The target was a SiaC family regulatory phosphoprotein domain-containing protein from Cytophagales, and the sequence used may represent a single domain of it.

Target sequence: MISAINYSINPAIVSLLADQFIEPTLNTPYVKYEKRSNYLVIKGTSTRDNMDHFYDRVMGEFKRNIKSKNTGVLHLNFKTFNTSTAKVLFDLFRYLRDAQYAGQRVAIQWDVYDSEPEMVDTARDFAELFDLKIKIK

The binder was a nanobody, numbered here sequentially along its chain rather than by an antibody scheme.

Starting sequence: EVQLVESGGGLVQPGGSLRLSCAASGYTELIPAMGWYRQAPGKGREFVAAITYRGSTEYADSVKGRFTISRDNSKNTVYLQMNSLRAEDTAVYYCAARTLASGTPGYWGQGTQVTVSS

The two are predicted to dock like this:
């Protein structure tokens, strides 16, 4: 985390100091990427315009490290997400499908907020569309 | 955006058949499931049938064995074959599509009237 001097924290500085820690905002999620374990966590609301730009760096690193480390763990806990995020997830899940077919280890967990039970249907739609196993809790 | 256009409604005698079509256009790659709802006068919309991109189907109990949903992915079109029609099937039939984006309303067509009357 950025220094004990808690004035106005520049988001770019947070990104540089954390192993891809991104603090949530009203319309962007919490993101935690642990490079050593290739473990990606996305939690909260993902509804800003052009979310592809928001995710570009962390998704690139996650995908690249699946190939080099032969493993990746994805933990999703969306409250809600828009079409821009859906396109990012579509591309990500297509990559994960292809990685799994290539024999790489991919684990996907999708946690659902009690307040958003319809998210279960969304997670099942992704699992069926890409023929992927998703642990839905 | 996705647009849904229904066709195939009309007037038919009890025991008759109709086939409804719903063509989807626009950003259809994000549509994992499509289906049909219906609304009779003075009632809420009720589920009729749905089909996923991979062909899994679900039916309301009231139409099982009489209605068949199918889809042609190359045309982004779903069909509802309605056989052994009854007066209680009289309704406006709406095509609906679910998207991969959560929190975004689904898409609805404008509806097509089906009337079963002697």
């Amino acid at each position: 985390m950025i220094s004990a001097i808690n004035y106005s924290i520049n988001p770019a500085i947070v990104s540089l100091l954390a192993d891809q820690f991104i603090e949530p905002t009203l319309n962007t999620p919490y993101v935690k990427y642990e490079k050593r374990s290739n473990y990606l966590v996305i939690k909260g609301t993902s509804t800003r315009d052009n979310m592809d730009h928001f995710y570009d760096r962390v998704m690139g690193e996650f995908k690249r490290n699946i190939k080099s480390k032969n493993t990746g763990v994805l933990h999703l806990n969306f409250k809600t997400f828009n079409t821009s995020t859906a396109k990012v997830l579509f591309d990500l899940f297509r990559y994960l499908r292809d990685a799994q077919y290539a024999g790489q280890r991919v684990a996907i967990q999708w946690d659902v907020y009690d307040s958003e039970p319809e998210m279960v249907d969304t997670a099942r739609d992704f699992a069926e569309l890409f023929d992927l196993k998703i642990k839905i809790k | 955006e996705v647009q849904l256009v229904e066709s195939g409604g009309g007037l038919v005698q009890p025991g008759g058949s109709l086939r409804l079509s719903c063509a989807a256009s626009g950003y259809t790659e994000l549509i994992p499931a499509m289906g049909w709802y219906r609304q009779a006068p003075g009632k809420g919309r009720e589920f009729v049938a749905a089909i996923t991109y991979r062909g899994s189907t679900e039916y309301a109990d009231s139409v099982k064995g009489r209605f068949t949903i199918s889809r042609d992915n190359s045309k982004n079109t779903v069909y509802l074959q309605m056989n052994s029609l009854r007066a209680e099937d009289t309704a406006v039939y709406y095509c609906a599509a679910r998207t991969l984006a959560s929190g975004t309303p689904g898409y609805w067509g404008q509806g097509t009237q089906v009337t079963v009357s002697s």

The site was mostly helical. One stretch of the target ran from a loop at Phe81 to Lys87 and Phe90, and another carried the acidic Asp125 and Glu128 among the hydrophobic Met119, Phe126 and Leu129. The nanobody met this surface with all three of its complementarity-determining regions (CDRs). All structures and outcomes described here came from a prediction model, and real binding may differ.

## Trial 1: binder position 105

In the presence of P105L, predicted binding to the target appeared diminished. Pro105, in CDR3, had made no steady contact with the target, yet the leucine variant could not be placed with confidence. Contacts did not explain this, though the rigid proline may have helped shape the loop. The starting design remained the current lead.

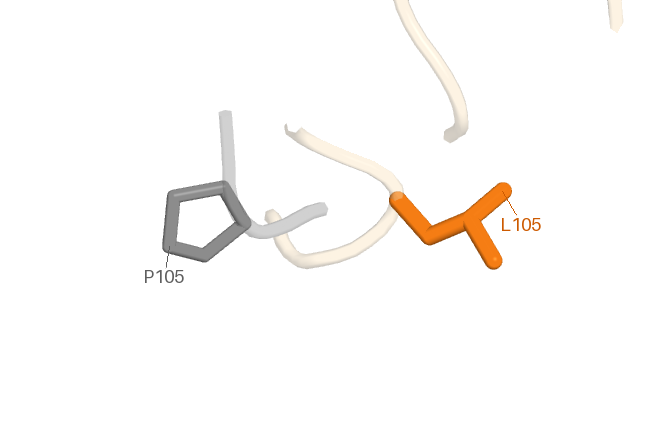
P105L is overlaid on the earlier pose, with the old side chain gray, the new one orange, and no target residue (blue in later close-ups) near enough to draw. Only one of the repeated predictions is pictured each time, with dashes for its possible hydrogen bonds; the description keeps to bonds found in a majority of the models.

## Trial 2: binder positions 52 and 101

Once T52E+A101K was in the sequence, predicted affinity was much lower. Thr52 in CDR2 had hydrogen-bonded to and packed against target Glu128, while Ala101 in CDR3 had grazed target Phe81, Asn82, Thr83 and Ala86. No reliable pose emerged. Glutamate may have repelled Glu128, or lysine may have been too long for its space, but the two effects could not be separated.

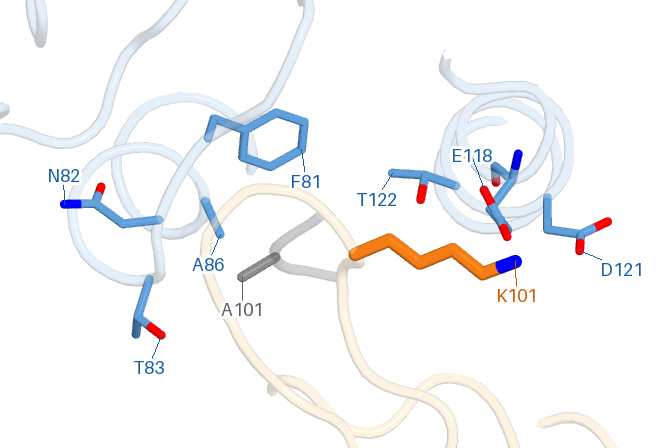
A101K is overlaid on the earlier pose, near target Phe81, Asn82, Thr83 and Ala86.

## Trial 3: binder position 52

Against the current lead, T52I was predicted to bind far more weakly, and its placement was uncertain. Isoleucine keeps the branched shape of threonine but is larger and has no hydroxyl. Losing the hydrogen bond to target Glu128 was therefore a likely cause.

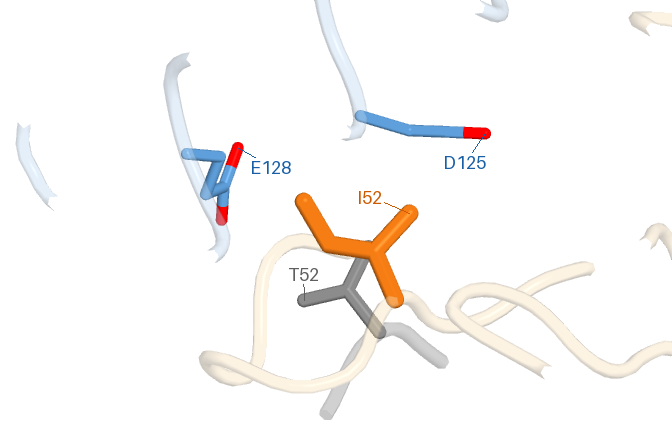
T52I is shown with target Asp125 and Glu128.

## Trial 4: binder position 54

With R54G present, modelled binding appeared greatly diminished. Arg54 in CDR2 had packed against target Glu128 and hydrogen-bonded to its backbone. Glycine removed the side chain and may also have loosened the loop, and the model found no convincing pose.

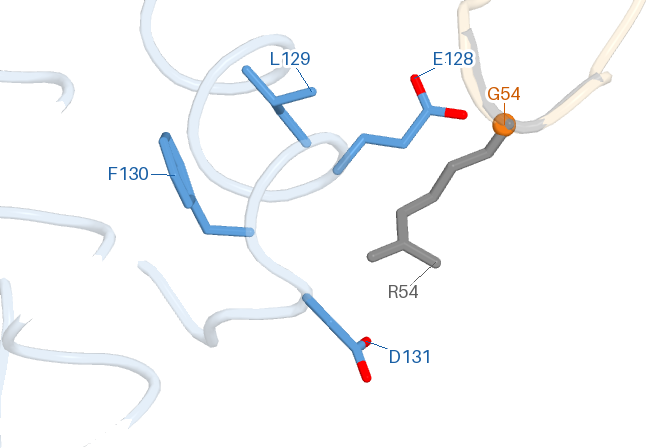
R54G is overlaid on the earlier pose, beside target Glu128, Leu129, Phe130 and Asp131.

## Trial 5: binder position 54

Once R54S was introduced, expected affinity was much lower, again without a dependable pose. Serine is less flexible than glycine and can donate a hydrogen bond, but it is short and neutral. The two results suggested that the reach or positive charge of arginine mattered near target Glu128.

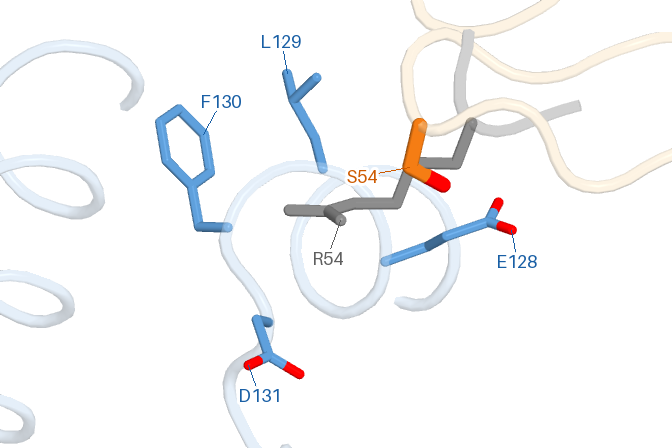
R54S is shown with target Glu128, Leu129, Phe130 and Asp131.

## Trial 6: binder position 103

Compared with the current lead, G103D was predicted to bind more strongly. Gly103 in CDR3 had only brushed target Thr80. Asp103 packed against target Phe81 and Asn82 and formed a backbone-to-backbone hydrogen bond with Phe81. No salt bridge appeared, so the gain probably came from added packing and a steadier backbone. The change was carried forward.

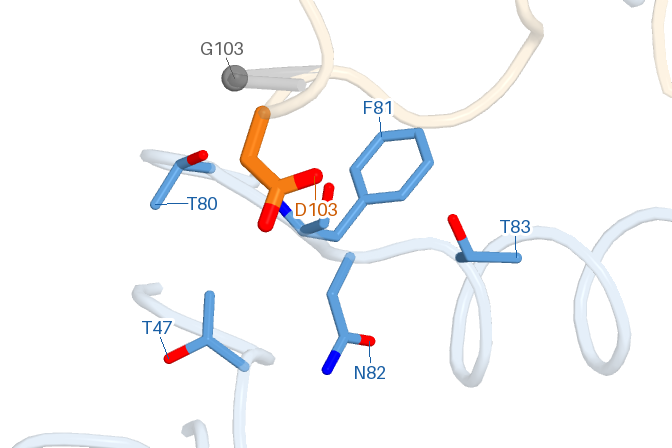
G103D is shown with target Thr80, Phe81, Asn82 and Thr83.

## Trial 7: binder position 29

In the presence of E29W, computed binding appeared sharply reduced. Glu29 in CDR1 had made only glancing contact with target Phe90. An indole ring might suit such an aromatic neighbor, but this variant had no trustworthy pose from which to read a cause.

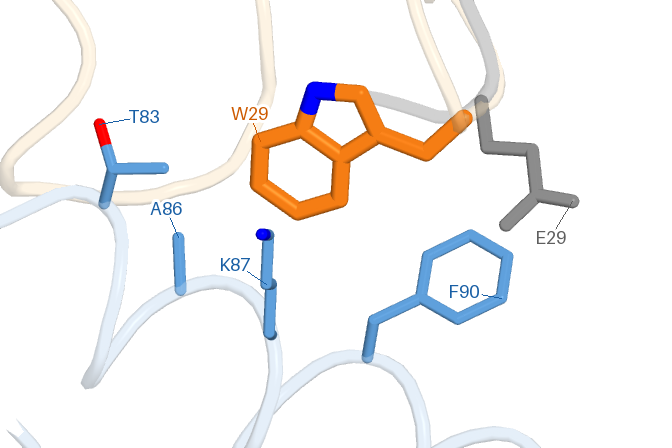
E29W is overlaid on the earlier pose, near target Thr83, Ala86, Lys87 and Phe90.

## Trial 8: binder positions 30 and 32

Once L30D+P32V was in place, predicted affinity was far lower and the pose uncertain. In CDR1, Leu30 had packed against target Lys87 and Phe90, and Pro32 against target Asp125. A charge beside Phe90 could have been costly, as could the loss of proline's constraint on the loop. The trial did not distinguish between them.

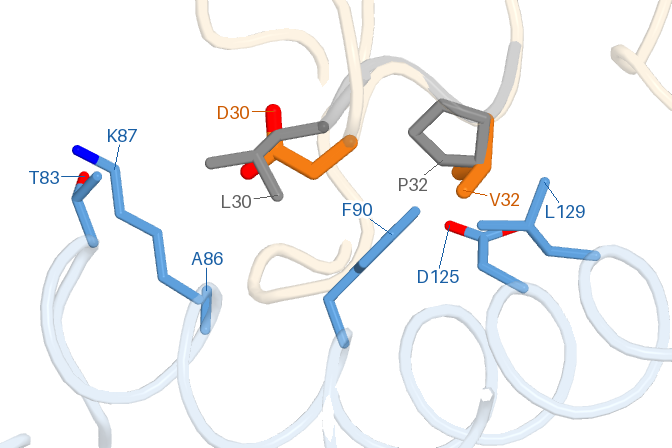
L30D+P32V is overlaid on the earlier pose, near target Lys87, Phe90, Asp125 and Leu129.

## Trial 9: binder position 52

Relative to the current lead, T52N was much weaker in predicted binding and could not be reliably positioned. Asparagine can form hydrogen bonds, so polarity alone seemed insufficient here. Taken with T52I, this suggested that target Glu128 was best met by the compact shape and hydroxyl of threonine together.

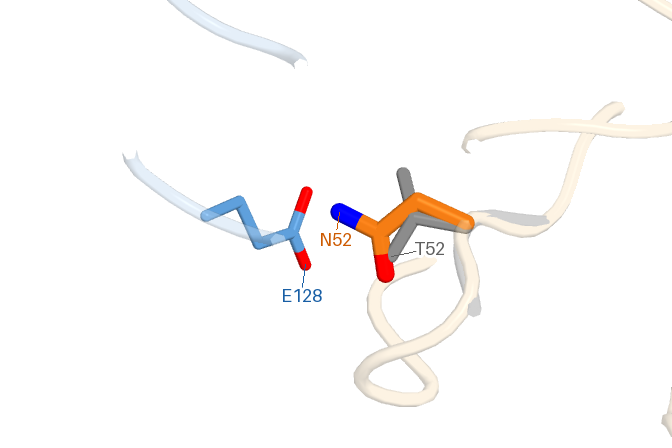
T52N is overlaid on the earlier pose, beside target Glu128.

## Trial 10: binder position 56

With S56K present, predicted binding appeared enhanced. Ser56 in CDR2 had hydrogen-bonded to target Glu128, whereas Lys56 packed against it. Binder Arg54 also gained a salt bridge with target Asp131. Lysine formed no salt bridge itself, but its charge plausibly suited this acidic patch. The current lead now carried G103D+S56K.

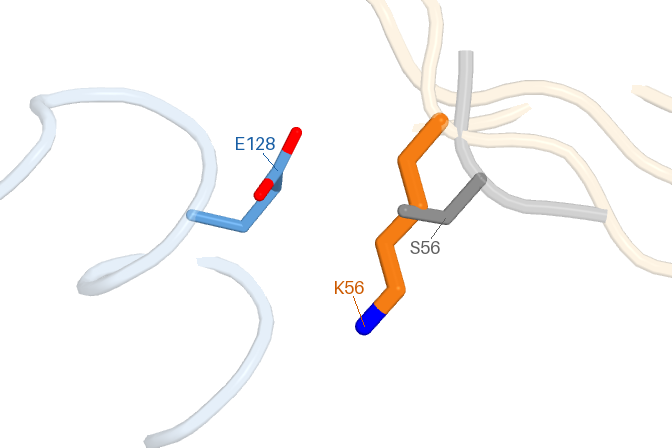
S56K is shown with target Glu128.

## Trial 11: binder positions 29 and 30

Once E29W+L30I was in the sequence, predicted affinity was much higher. Where Glu29 had skimmed target Phe90, Trp29 packed against Ala86, Lys87 and Phe90. Binder Leu30 had by then rested on target Ala86 and Phe90, and Ile30 lay against Phe90 and Leu129 instead. Binder Leu100 lost its packing against target Asp125.

E29W alone had fared badly, so isoleucine may have made room for the ring, letting the pair cover more hydrophobic surface. However, L30I was never tried alone, and the earlier tryptophan variant lacked S56K, so neither change could take sole credit. Both joined the current lead.

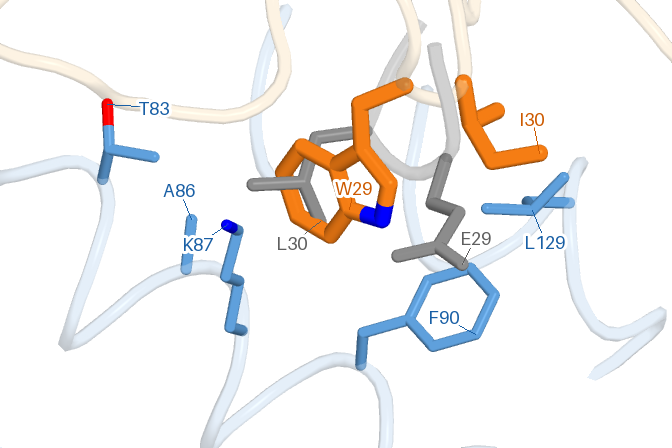
E29W+L30I is shown with target Ala86, Lys87, Phe90 and Leu129.

## Trial 12: binder position 56

Against the current lead, K56I was expected to bind far more weakly. Isoleucine packed against target Glu128 just as lysine had, so the contacts did not account for the difference. Replacing a positive charge with a nonpolar group beside a carboxylate was a plausible cause.

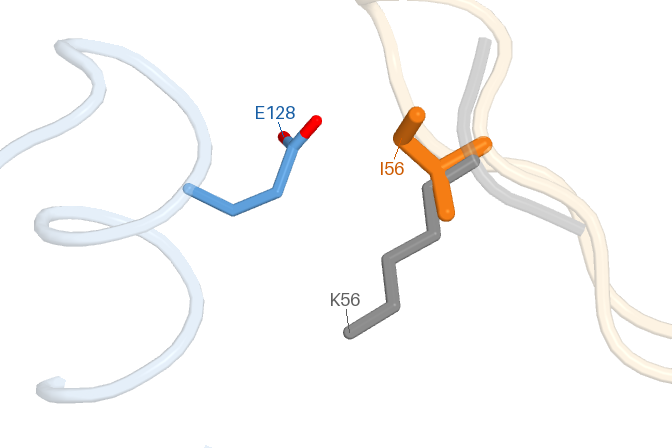
K56I is shown with target Glu128.

## Trial 13: binder positions 101 and 103

In the presence of A101G+D103P, modelled binding appeared greatly diminished, and the nanobody shifted on the target. Ala101 had packed against target Asn82 and Thr83, whereas Gly101 made a backbone hydrogen bond to Asp125. Pro103 merely grazed target Asp121, giving up the contacts with Phe81 and Asn82.

Binder Leu100 regained its packing on Asp125, but Ile30 lost Phe90, and Thr52 and Lys56 stopped packing against Glu128. Proline cannot donate a backbone hydrogen bond and glycine adds flexibility, so either change could have unseated CDR3.

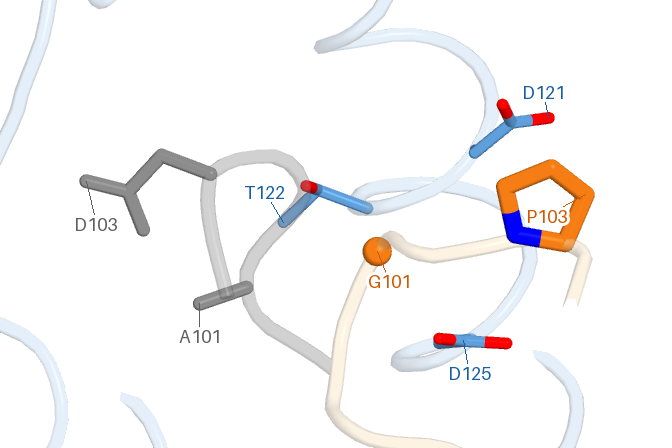
A101G+D103P is shown with the old binder overlaid on the new pose, near target Asp121, Thr122 and Asp125.

## Trial 14: binder position 100

Once L100K was introduced, computed affinity was much lower, with no credible pose. Leu100 in CDR3 had packed against target Phe126. Although acidic residues lay nearby, this spot probably needed a hydrophobic side chain, since burying a charge against an aromatic ring is usually costly.

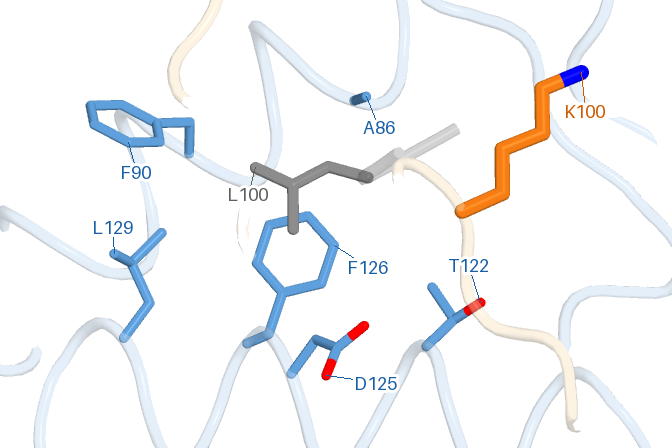
L100K is overlaid on the earlier pose, among target Phe90, Asp125, Phe126 and Leu129.

## Trial 15: binder position 32

Compared with the current lead, P32R was predicted to be a far weaker binder. Arginine kept proline's packing against target Asp125 and added a salt bridge to it. However, binder Ile30 traded target Phe90 and Leu129 for Thr83, and binder Thr52 lost its hydrogen bond to Glu128. The new ion pair apparently did not repay the disturbance around it.

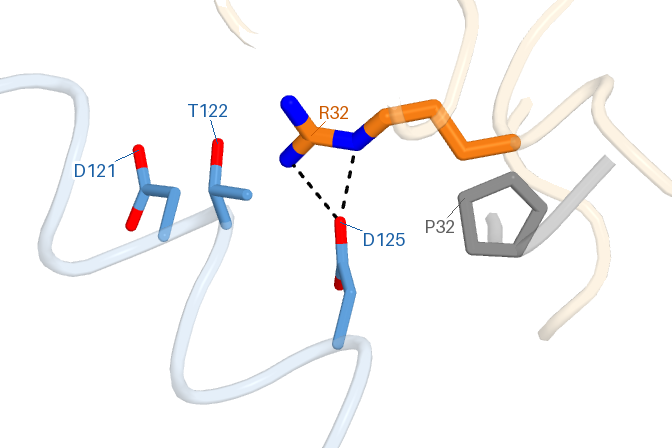
P32R is shown with target Asp121, Thr122 and Asp125.

## Trial 16: binder position 98

With R98L present, predicted binding appeared sharply reduced, and no pose was well supported. Arg98 in CDR3 had formed a salt bridge with target Asp125. Leucine cannot do so, and it probably left that carboxylate without a charged partner.

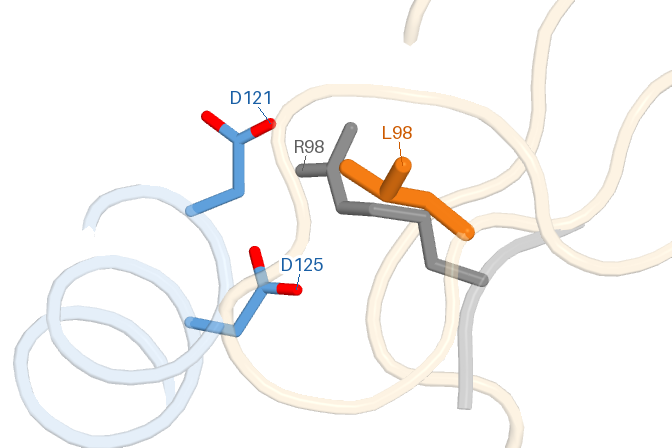
R98L is overlaid on the earlier pose, near target Asp121 and Asp125.

## Trial 17: binder position 102

Once S102N was in place, expected affinity was much lower. Like Ser102, the asparagine in CDR3 hydrogen-bonded to target Thr80, paired its backbone with that of Phe81, and packed against Phe81 and Met119. It lacked only serine's additional hydrogen bond to the Phe81 backbone. That loss, perhaps with crowding by the larger amide, may have explained the drop.

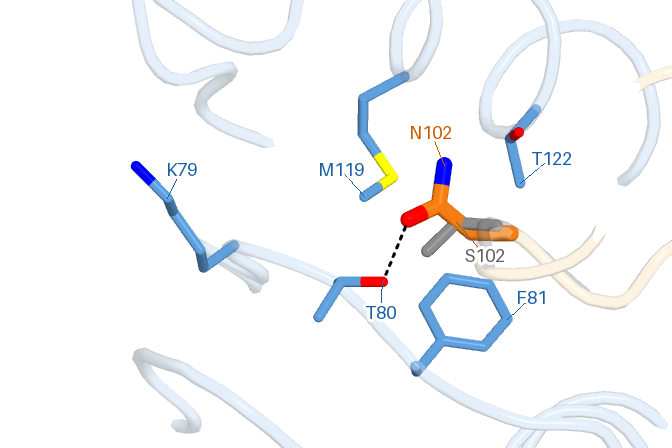
S102N is shown with target Thr80, Phe81, Met119 and Thr122.

## Trial 18: binder position 56

Relative to the current lead, K56L was far weaker in predicted binding. Leucine, like isoleucine, preserved the packing against target Glu128. The similar result from two differently branched side chains pointed to charge or polarity, rather than packing, as the source of lysine's advantage.

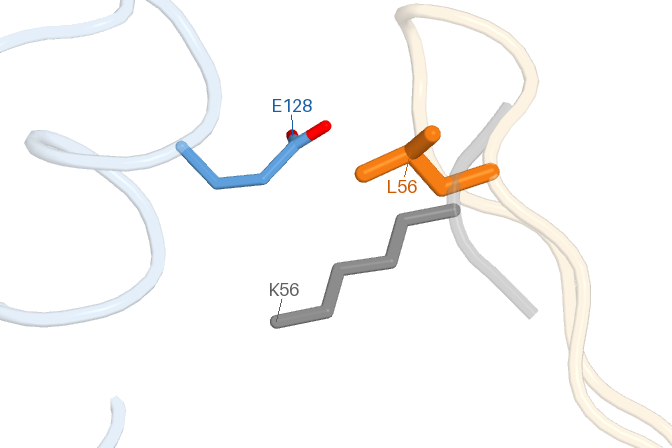
K56L is shown with target Glu128.

## The final design

The best design came from trial 11 and carried E29W+L30I+S56K+G103D. It was predicted to bind far better than the starting nanobody, and its interface was modelled with confidence.

Final sequence: EVQLVESGGGLVQPGGSLRLSCAASGYTWIIPAMGWYRQAPGKGREFVAAITYRGKTEYADSVKGRFTISRDNSKNTVYLQMNSLRAEDTAVYYCAARTLASDTPGYWGQGTQVTVSS

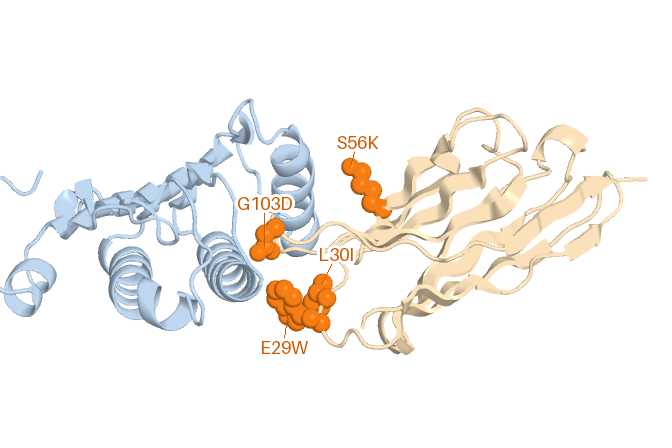
The final complex is shown with the target pale blue, the binder pale orange and the side chains that differ from the start as orange spheres.

The predictions favored hydrophobic cover for the target's nonpolar surface. Binder Trp29 and Ile30 together covered Phe90, Tyr53 lay against Leu129, and Leu100 against Phe126. Along the target's acidic edge, they favored positive or precisely placed polar groups: Arg98 for Asp125, Arg54 for Asp131 and the Glu128 backbone, and Thr52 and Lys56 for Glu128. At the target's Phe81 loop, they favored a compact CDR3 segment of Ala101, Ser102 and Asp103, with the last two hydrogen-bonding to the backbone.

The predictions disfavored a charge at binder position 100, nonpolar residues at 56 or 98, short side chains at 54, and every tested replacement of Thr52, Ser102, Pro32 or Pro105. They also argued against adding Trp29 without regard to its surroundings, or gaining a salt bridge at the expense of established contacts.